The target is a small-subunit ribosomal protein from a protostome: MVRMNVLADALNAINNAEKRGKRQVLIRPASKVIVRFLTVMMKHGYIGEFEIVDDHRAGKIVVNLTGRLNKASVISPRLNIRLNDLEKYTNTLLPSRQFGYLILTTSAGIMDHEEARRKHLGGKILGFFF

The starting binder is a nanobody of 121 residues: EVQLVESGGRLVRTGGSLRLSCAASGFTSSINMMGWFRQAPGKEREVVAAIHLDLGYPWHADFVKGRFTISRDNAKNTVYLQMNSLKPEDTAVYYCAASSDYNLLFGEQYWGQGTQVTVSS

Folding the sequences together gives this model.
Amino acid sequence: MVRMNVLADALNAINNAEKRGKRQVLIRPASKVIVRFLTVMMKHGYIGEFEIVDDHRAGKIVVNLTGRLNKASVISPRLNIRLNDLEKYTNTLLPSRQFGYLILTTSAGIMDHEEARRKHLGGKILGFFF
Amino acid sequence: EVQLVESGGRLVRTGGSLRLSCAASGFTSSINMMGWFRQAPGKEREVVAAIHLDLGYPWHADFVKGRFTISRDNAKNTVYLQMNSLKPEDTAVYYCAASSDYNLLFGEQYWGQGTQVTVSS
């Protein structure tokens, strides 16, 4: 039996929509973790802007797609990552050092691995995109 | 196209130890992550431990931390679960799982048939 995870489902929906060449995708439900993950992707230009729609339930997100995203994935279960190990993770999970980002949950919030390095924060690796 | 075979489950007394094995065969070069789940009668299947095959980094659920250790043998595509200080609540069918991505919990997984672990008082 496949267990449900709203972040994994959201990223899978985005991946499928990108593969089909769609210009938008609808995400249900909206969650803080999903929104923060998408914010990092948008910041780096891998997706367009997104809009959170309050439907007085769990919410929805409309995401504009750019065609630039190759893959966005979660890592489950989440792993503790020390700053000394970041290079190993980027080499394993990303296609090259110059393309893509790891997303971490840190004590200071959800951020990409470049921000985490600048802030000298470790945390748990949440996923990646490229 | 990936097949997983668990072994090592048996009856053991409280406080005892047990080592489970899971051998992967078939198209194993596509597997990035493997782990152990368990399911007690009438309960939902729950993750126990996981390991990255390339990086070798283990993960353990809080309820087994310090008692169980996941490890791997690269030569045979085998993962192990060393179970120490066993308790009656550890009684369950233990399943090996594998994933072709890093989403062992929520992605598409390959499953073994399970091996029974019974811990008596």
């Amino acid at each position: 039996m496949v267990r449900m995870n709203v972040l994994a489902d959201a990223l899978n929906a985005i991946n499928n929509a990108e593969k089909r060449g769609k210009r938008q995708v609808l995400i249900r439900p909206a969650s803080k973790v999903i929104v923060r993950f998408l914010t990092v992707m948008m910041k780096h230009g891998y997706i367009g802007e997104f809009e959170i729609v309050d439907d007085h339930r769990a919410g929805k997100i409309v995401v504009n797609l750019t065609g630039r995203l190759n893959k966005a994935s979660v890592i489950s279960p989440r792993l503790n990552i020390r700053l000394n190990d970041l290079e190993k993770y980027t080499n394993t999970l990303l296609p090259s050092r110059q393309f893509g980002y790891l997303i971490l949950t840190t004590s200071a919030g959800i951020m990409d691995h470049e921000e985490a390095r600048r802030k000298h924060l470790g945390g748990k690796i949440l996923g990646f995109f490229f | 196209e990936v097949q997983l075979v668990e072994s090592g489950g048996r009856l053991v007394r409280t406080g005892g130890s047990l080592r489970l094995s899971c051998a992967a065969s078939g198209f194993t070069s596509s597997i990035n992550m493997m782990g152990w789940f368990r399911q007690a009668p009438g309960k939902e299947r729950e993750v126990v431990a996981a390991i990255h095959l390339d990086l070798g980094y283990p993960w353990h659920a809080d309820f087994v931390k310090g008692r169980f250790t996941i490890s791997r043998d690269n030569a045979k595509n085998t993962v192990y679960l060393q179970m120490n200080s066993l308790k009656p609540e550890d009684t369950a069918v233990y399943y090996c799982a594998a994933s072709s991505d890093y989403n062992l919990l929520f992605g598409e997984q390959y499953w073994g048939q399970g091996t029974q672990v019974t811990v008596s008082s």

The site centers on target residues V74 to I81, a strand running into a loop. Beside them lie the target's F128, a helix carrying K88, Y89, T92 and L93, and the N-terminal segment around R3 and N5. Numbering is sequential along each chain and follows no antibody scheme.

All structures and outcomes here are computed, and none has been measured. Each step edits the baseline, meaning the best design so far.

Problem: In the binder's CDR3, Y102 rests against target I75, L93 and F128 and forms a backbone-to-backbone hydrogen bond with target S76. Its neighbor N103 touches target V74. What does Y102L/N103D do?

Solution: Predicted binding is reduced, and the variant cannot be placed reliably on the target. Leucine may fill the hydrophobic patch less well than a ring, or aspartate may be costly beside a valine, but the pairing hides which edit matters.

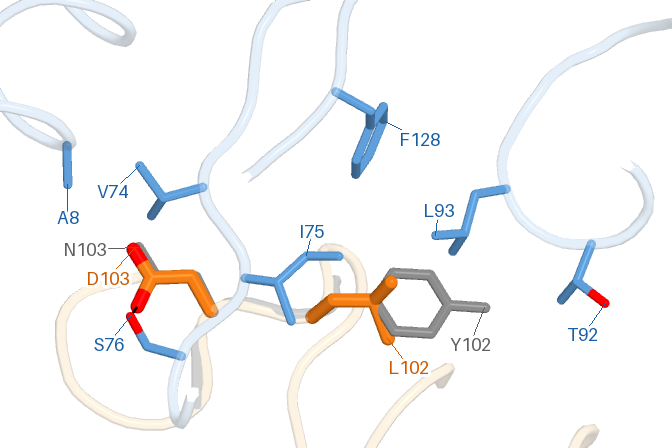
Y102L/N103D, with old side chains in gray, new ones in orange and target residues, including V74, I75, L93 and F128, in blue. The close-ups each come from a single predicted structure, whose polar contacts are dashed; the text goes by what most predictions agree on, which may be fewer bonds.

Problem: H52, in the binder's CDR2, lies against target L79. How does H52K fare?

Solution: It scores far below the baseline. Its position on the target is uncertain, but a likely cause is that lysine brings a positive charge to a hydrophobic surface, where shedding water is expensive.

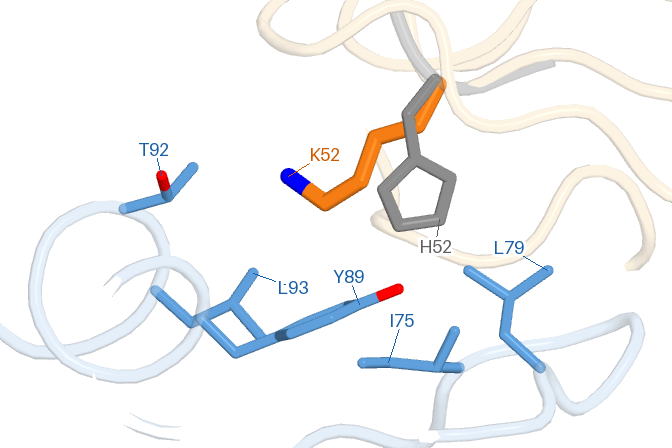
H52K laid onto the baseline's pose, near target I75, L79 and Y89.

Problem: Binder F106, in CDR3, contacts target R3, M4, N5 and S76. What follows from F106V?

Solution: The variant is a poorer predicted binder, with no dependable binding geometry. A short, branched valine may give up the ring's contacts while offering nothing in return.

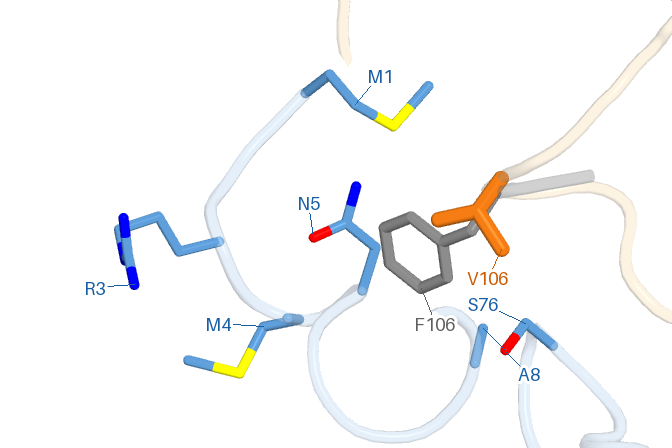
F106V beside target R3, M4, N5 and S76.

Problem: Binder Y57, in CDR2, hydrogen-bonds to target D85 and leans on Y89, while binder F106 still meets the target's N-terminal segment and S76. What happens with Y57L/F106S?

Solution: Predicted binding is improved, and both edits enter the baseline. L57 loses the hydrogen bond but keeps target Y89 and adds L79, while S106 only grazes target R3 and N5. Leucine plausibly suits that hydrophobic surface, and serine may sit comfortably at a polar edge. Neither edit can take the credit alone, though this combination evidently does without a ring at 106.

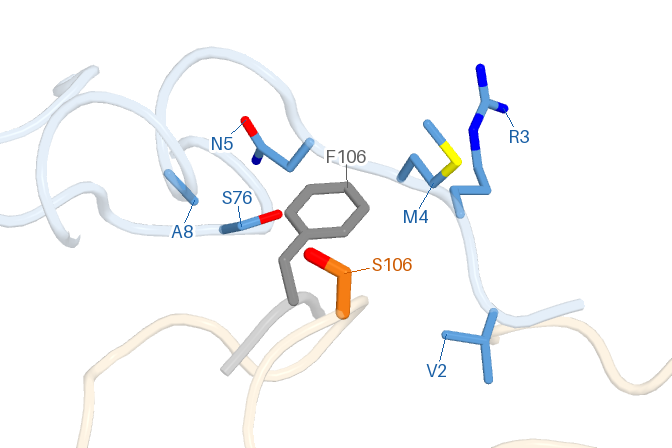
The F106S edit of the pair, with target R3, M4, N5 and S76.

Problem: Binder L104, in CDR3, shares a backbone hydrogen bond with target S76, and binder S106 brushes target R3 and N5. Where does L104A/S106D land?

Solution: Far below the baseline, and without a trustworthy model of the complex. Alanine can make the same backbone bond, so the loss may reflect a role for leucine in shaping the loop, a poorly placed charge at 106, or both.

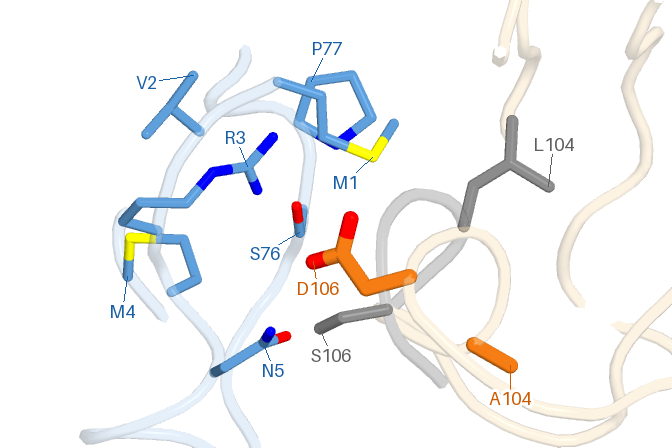
L104A/S106D near target R3, N5, S76 and P77.

Problem: Binder L55, in CDR2, sits against K88, Y89 and T92 of the target helix, and binder L104 bonds to the backbone of target S76. What is the effect of L55Y/L104F?

Solution: The pair is expected to reduce affinity. F104 keeps the backbone bond. Y55 hydrogen-bonds to the backbone of target T92 and touches T92 and L93, but leaves target K88 and Y89. The new bond may not repay the lost packing, although F104 could also be responsible.

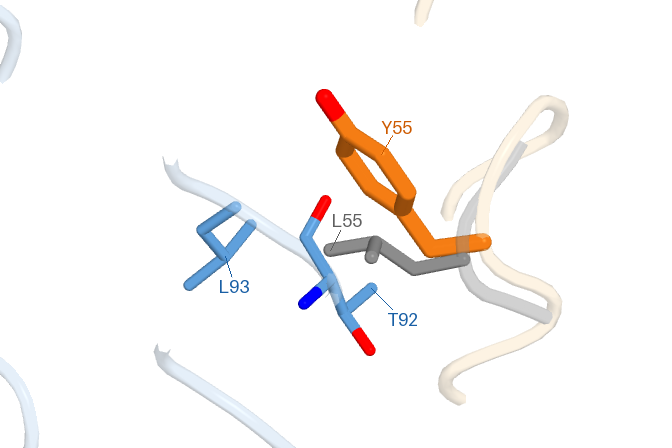
L55Y with target T92 and L93, the old binder laid onto the new pose.

Problem: Binder H52 still touches target L79. How does H52I compare?

Solution: It is a better predicted binder and becomes the baseline. I52 keeps the contact with target L79, which binder W59 now reaches as well. Together with the lysine result, this suggests that the surface around that leucine prefers a nonpolar partner to a polar or charged one.

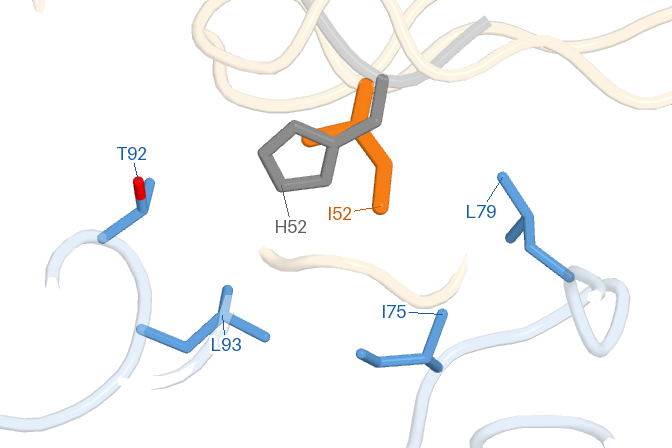
H52I among target I75, L79, T92 and L93.

Problem: The ring of binder Y102 meets target I75, L93 and F128, and its backbone bonds to target S76. What comes of Y102D?

Solution: Predicted binding is sharply reduced, and no clear placement emerges. Aspartate probably fails in two ways, being too short to cover the hydrophobic patch and carrying a charge that those side chains cannot satisfy.

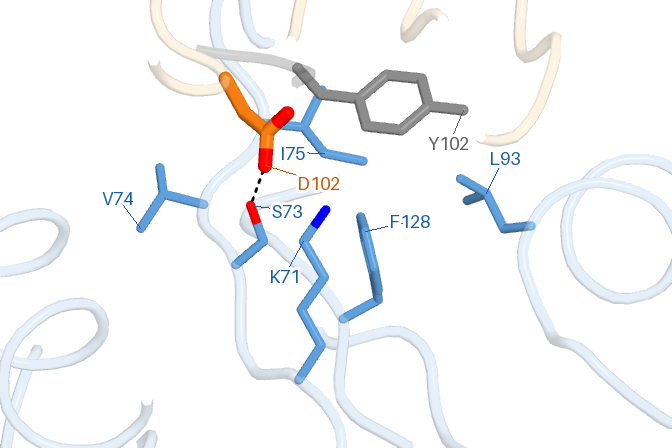
Y102D facing target I75, L93 and F128.

Problem: Binder N103 lies next to target V74. What does N103F change?

Solution: The variant is a much poorer predicted binder. Its contacts cannot be assigned with confidence, but a rigid ring may be too bulky here, between the two binder residues whose backbones bond to target S76.

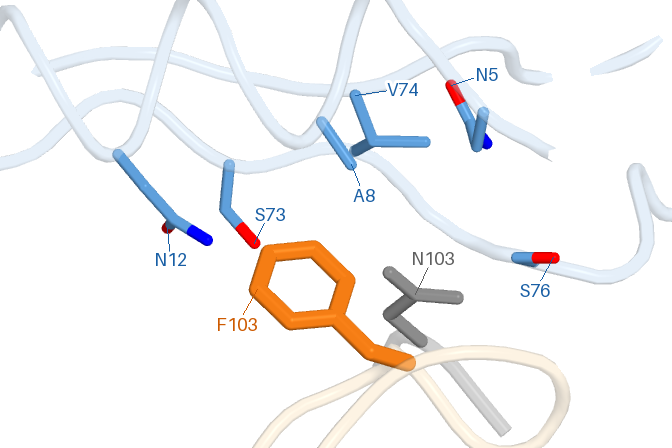
N103F near target N5, A8, V74 and S76.

Problem: Binder S106 makes only glancing contact with target V2, R3 and N5. How does S106T score?

Solution: About level with the baseline, so serine stays. T106 sits more closely against target R3 and N5, but extra contact at this edge of the site appears to be worth little.

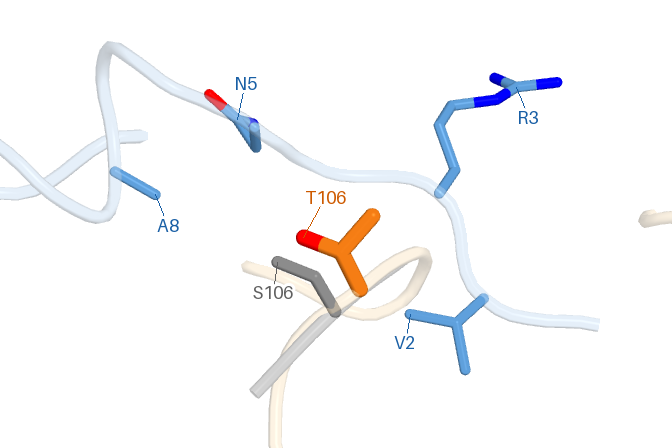
S106T alongside target V2, R3, N5 and A8.

Problem: Binder Y102 covers target I75, L93 and F128 and bonds to the backbone of S76. What happens when Y102F removes its hydroxyl?

Solution: Predicted binding is essentially unchanged, and the baseline keeps tyrosine. F102 preserves both the packing and the backbone bond. Set beside the aspartate result and the paired leucine edit, this points to the aromatic ring as the useful part.

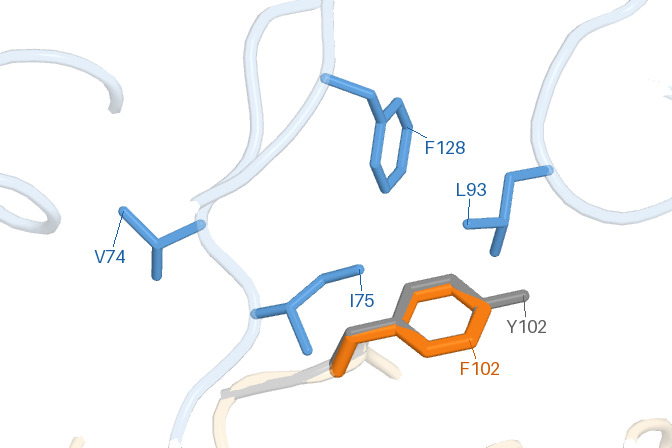
Y102F with target V74, I75, L93 and F128.

Problem: Binder D54, in CDR2, just reaches target T92. What does D54A do?

Solution: The edit is expected to enhance affinity and is carried forward. A54 has the same faint contact with target T92, so contacts do not explain the gain. Perhaps it helps to remove a charge that has no evident partner at the rim of the interface.

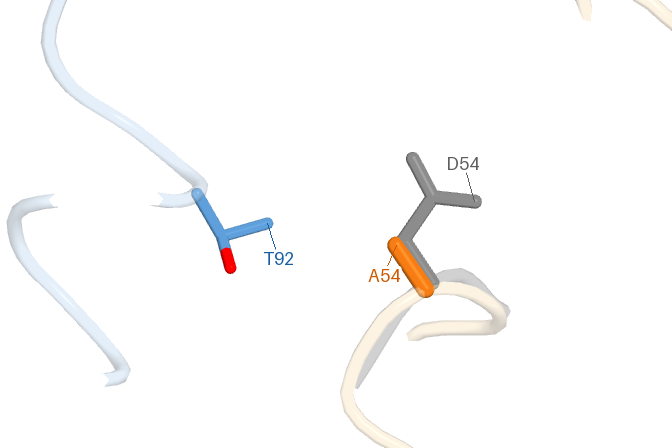
D54A next to target T92.

Problem: Binder L104 engages target S76 through a backbone hydrogen bond. How does L104K turn out?

Solution: It scores far below the baseline, and the modelled complex becomes unreliable. A backbone bond alone does not explain this, since lysine could form it too. The leucine may support the shape of CDR3, which would also fit the losses in the paired steps with alanine and phenylalanine.

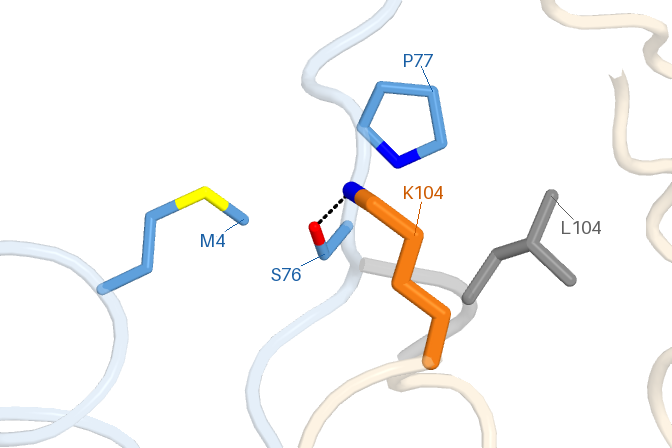
L104K near target M4, S76 and P77.

Problem: Binder N103 contacts target V74. What is the result of N103L, a nonpolar replacement of similar size?

Solution: Predicted binding is reduced. Yet L103 keeps target V74 and adds A8, and binder I52 gains target I75, so the contacts do not account for the drop. Asparagine's compact, neutral amide may suit this spot better than leucine, phenylalanine or aspartate, though aspartate appears only in a pair.

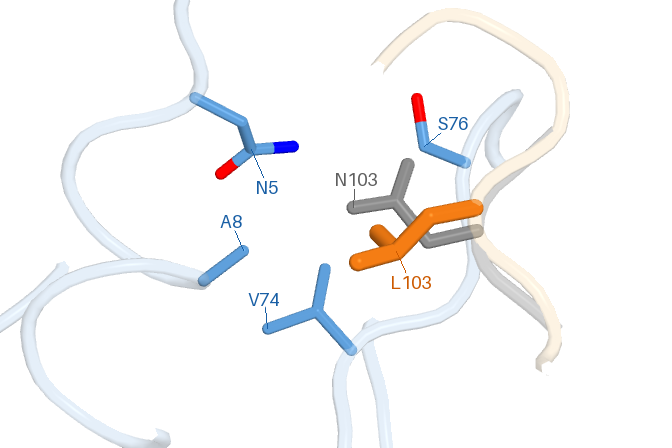
N103L among target N5, A8, V74 and S76.

Problem: Binder A54 skims target T92, while Q109, in the binder's CDR3, has no lasting contact with the target. How does A54M/Q109V perform?

Solution: This variant scores below the baseline. M54 still only skims target T92, and V109 makes no steady contact either. The interface offers no explanation, and neither edit can be blamed separately.

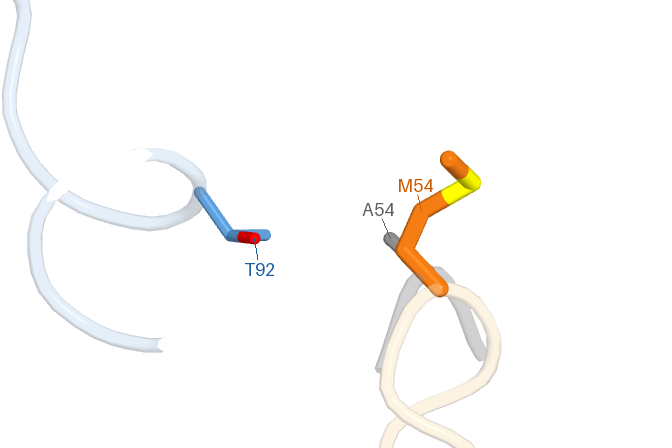
The A54M edit of the pair, beside target T92.

Problem: M33, in the binder's CDR1, rests on target S76 and P77. What follows from M33D?

Solution: A large loss of affinity is predicted. D33 loses target P77 and keeps only a light touch on S76. Methionine's long, nonpolar side chain probably covers the proline ring in a way that a short, charged one cannot.

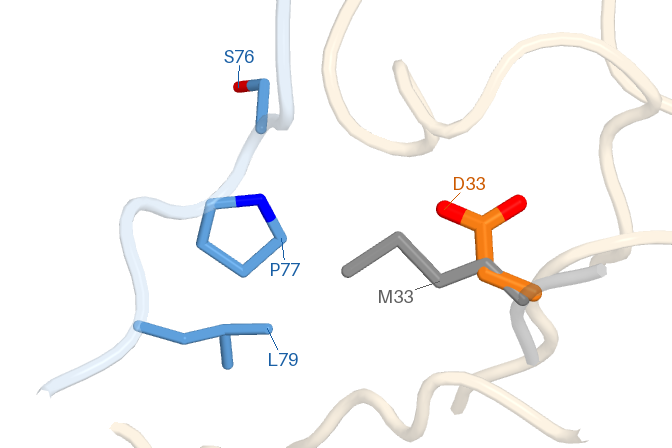
M33D with target S76, P77 and L79.

The best design overall carries H52I/D54A/Y57L/F106S: EVQLVESGGRLVRTGGSLRLSCAASGFTSSINMMGWFRQAPGKEREVVAAIILALGLPWHADFVKGRFTISRDNAKNTVYLQMNSLKPEDTAVYYCAASSDYNLLSGEQYWGQGTQVTVSS

It is a far better predicted binder than the start, and its interface is modelled with confidence.

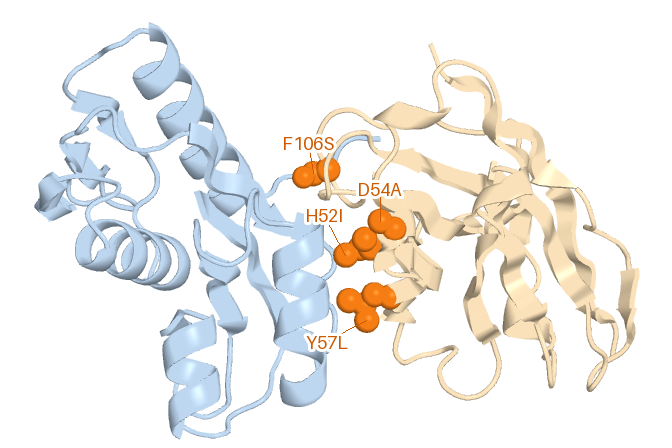
The final complex, with the target in pale blue, the binder in pale orange and the side chains of H52I/D54A/Y57L/F106S as orange spheres.

The predictions favor a binder that pairs its backbone with target S76 and covers the surrounding hydrophobic surface. Binder positions 102 and 104 make those backbone bonds, and do best with an aromatic ring at 102, facing target I75, L93 and F128, and leucine at 104. Between them, asparagine is the preferred partner for target V74. Binder M33, A50, W59 and L105 surround target P77, and the backbone of framework residue R45 bonds to target R3, although of these only M33 is tested.

In the binder's CDR2, the predictions lean toward medium-sized aliphatic side chains against target L79 and the helix: isoleucine at 52 and, on the evidence of paired edits, leucine at 55 and 57. Small residues serve at the binder's rim, with alanine at 54 and, alongside L57, serine or threonine at 106. The clearest things to avoid are aspartate at binder positions 33 and 102, lysine at 52 and 104, and a bulky ring at 103.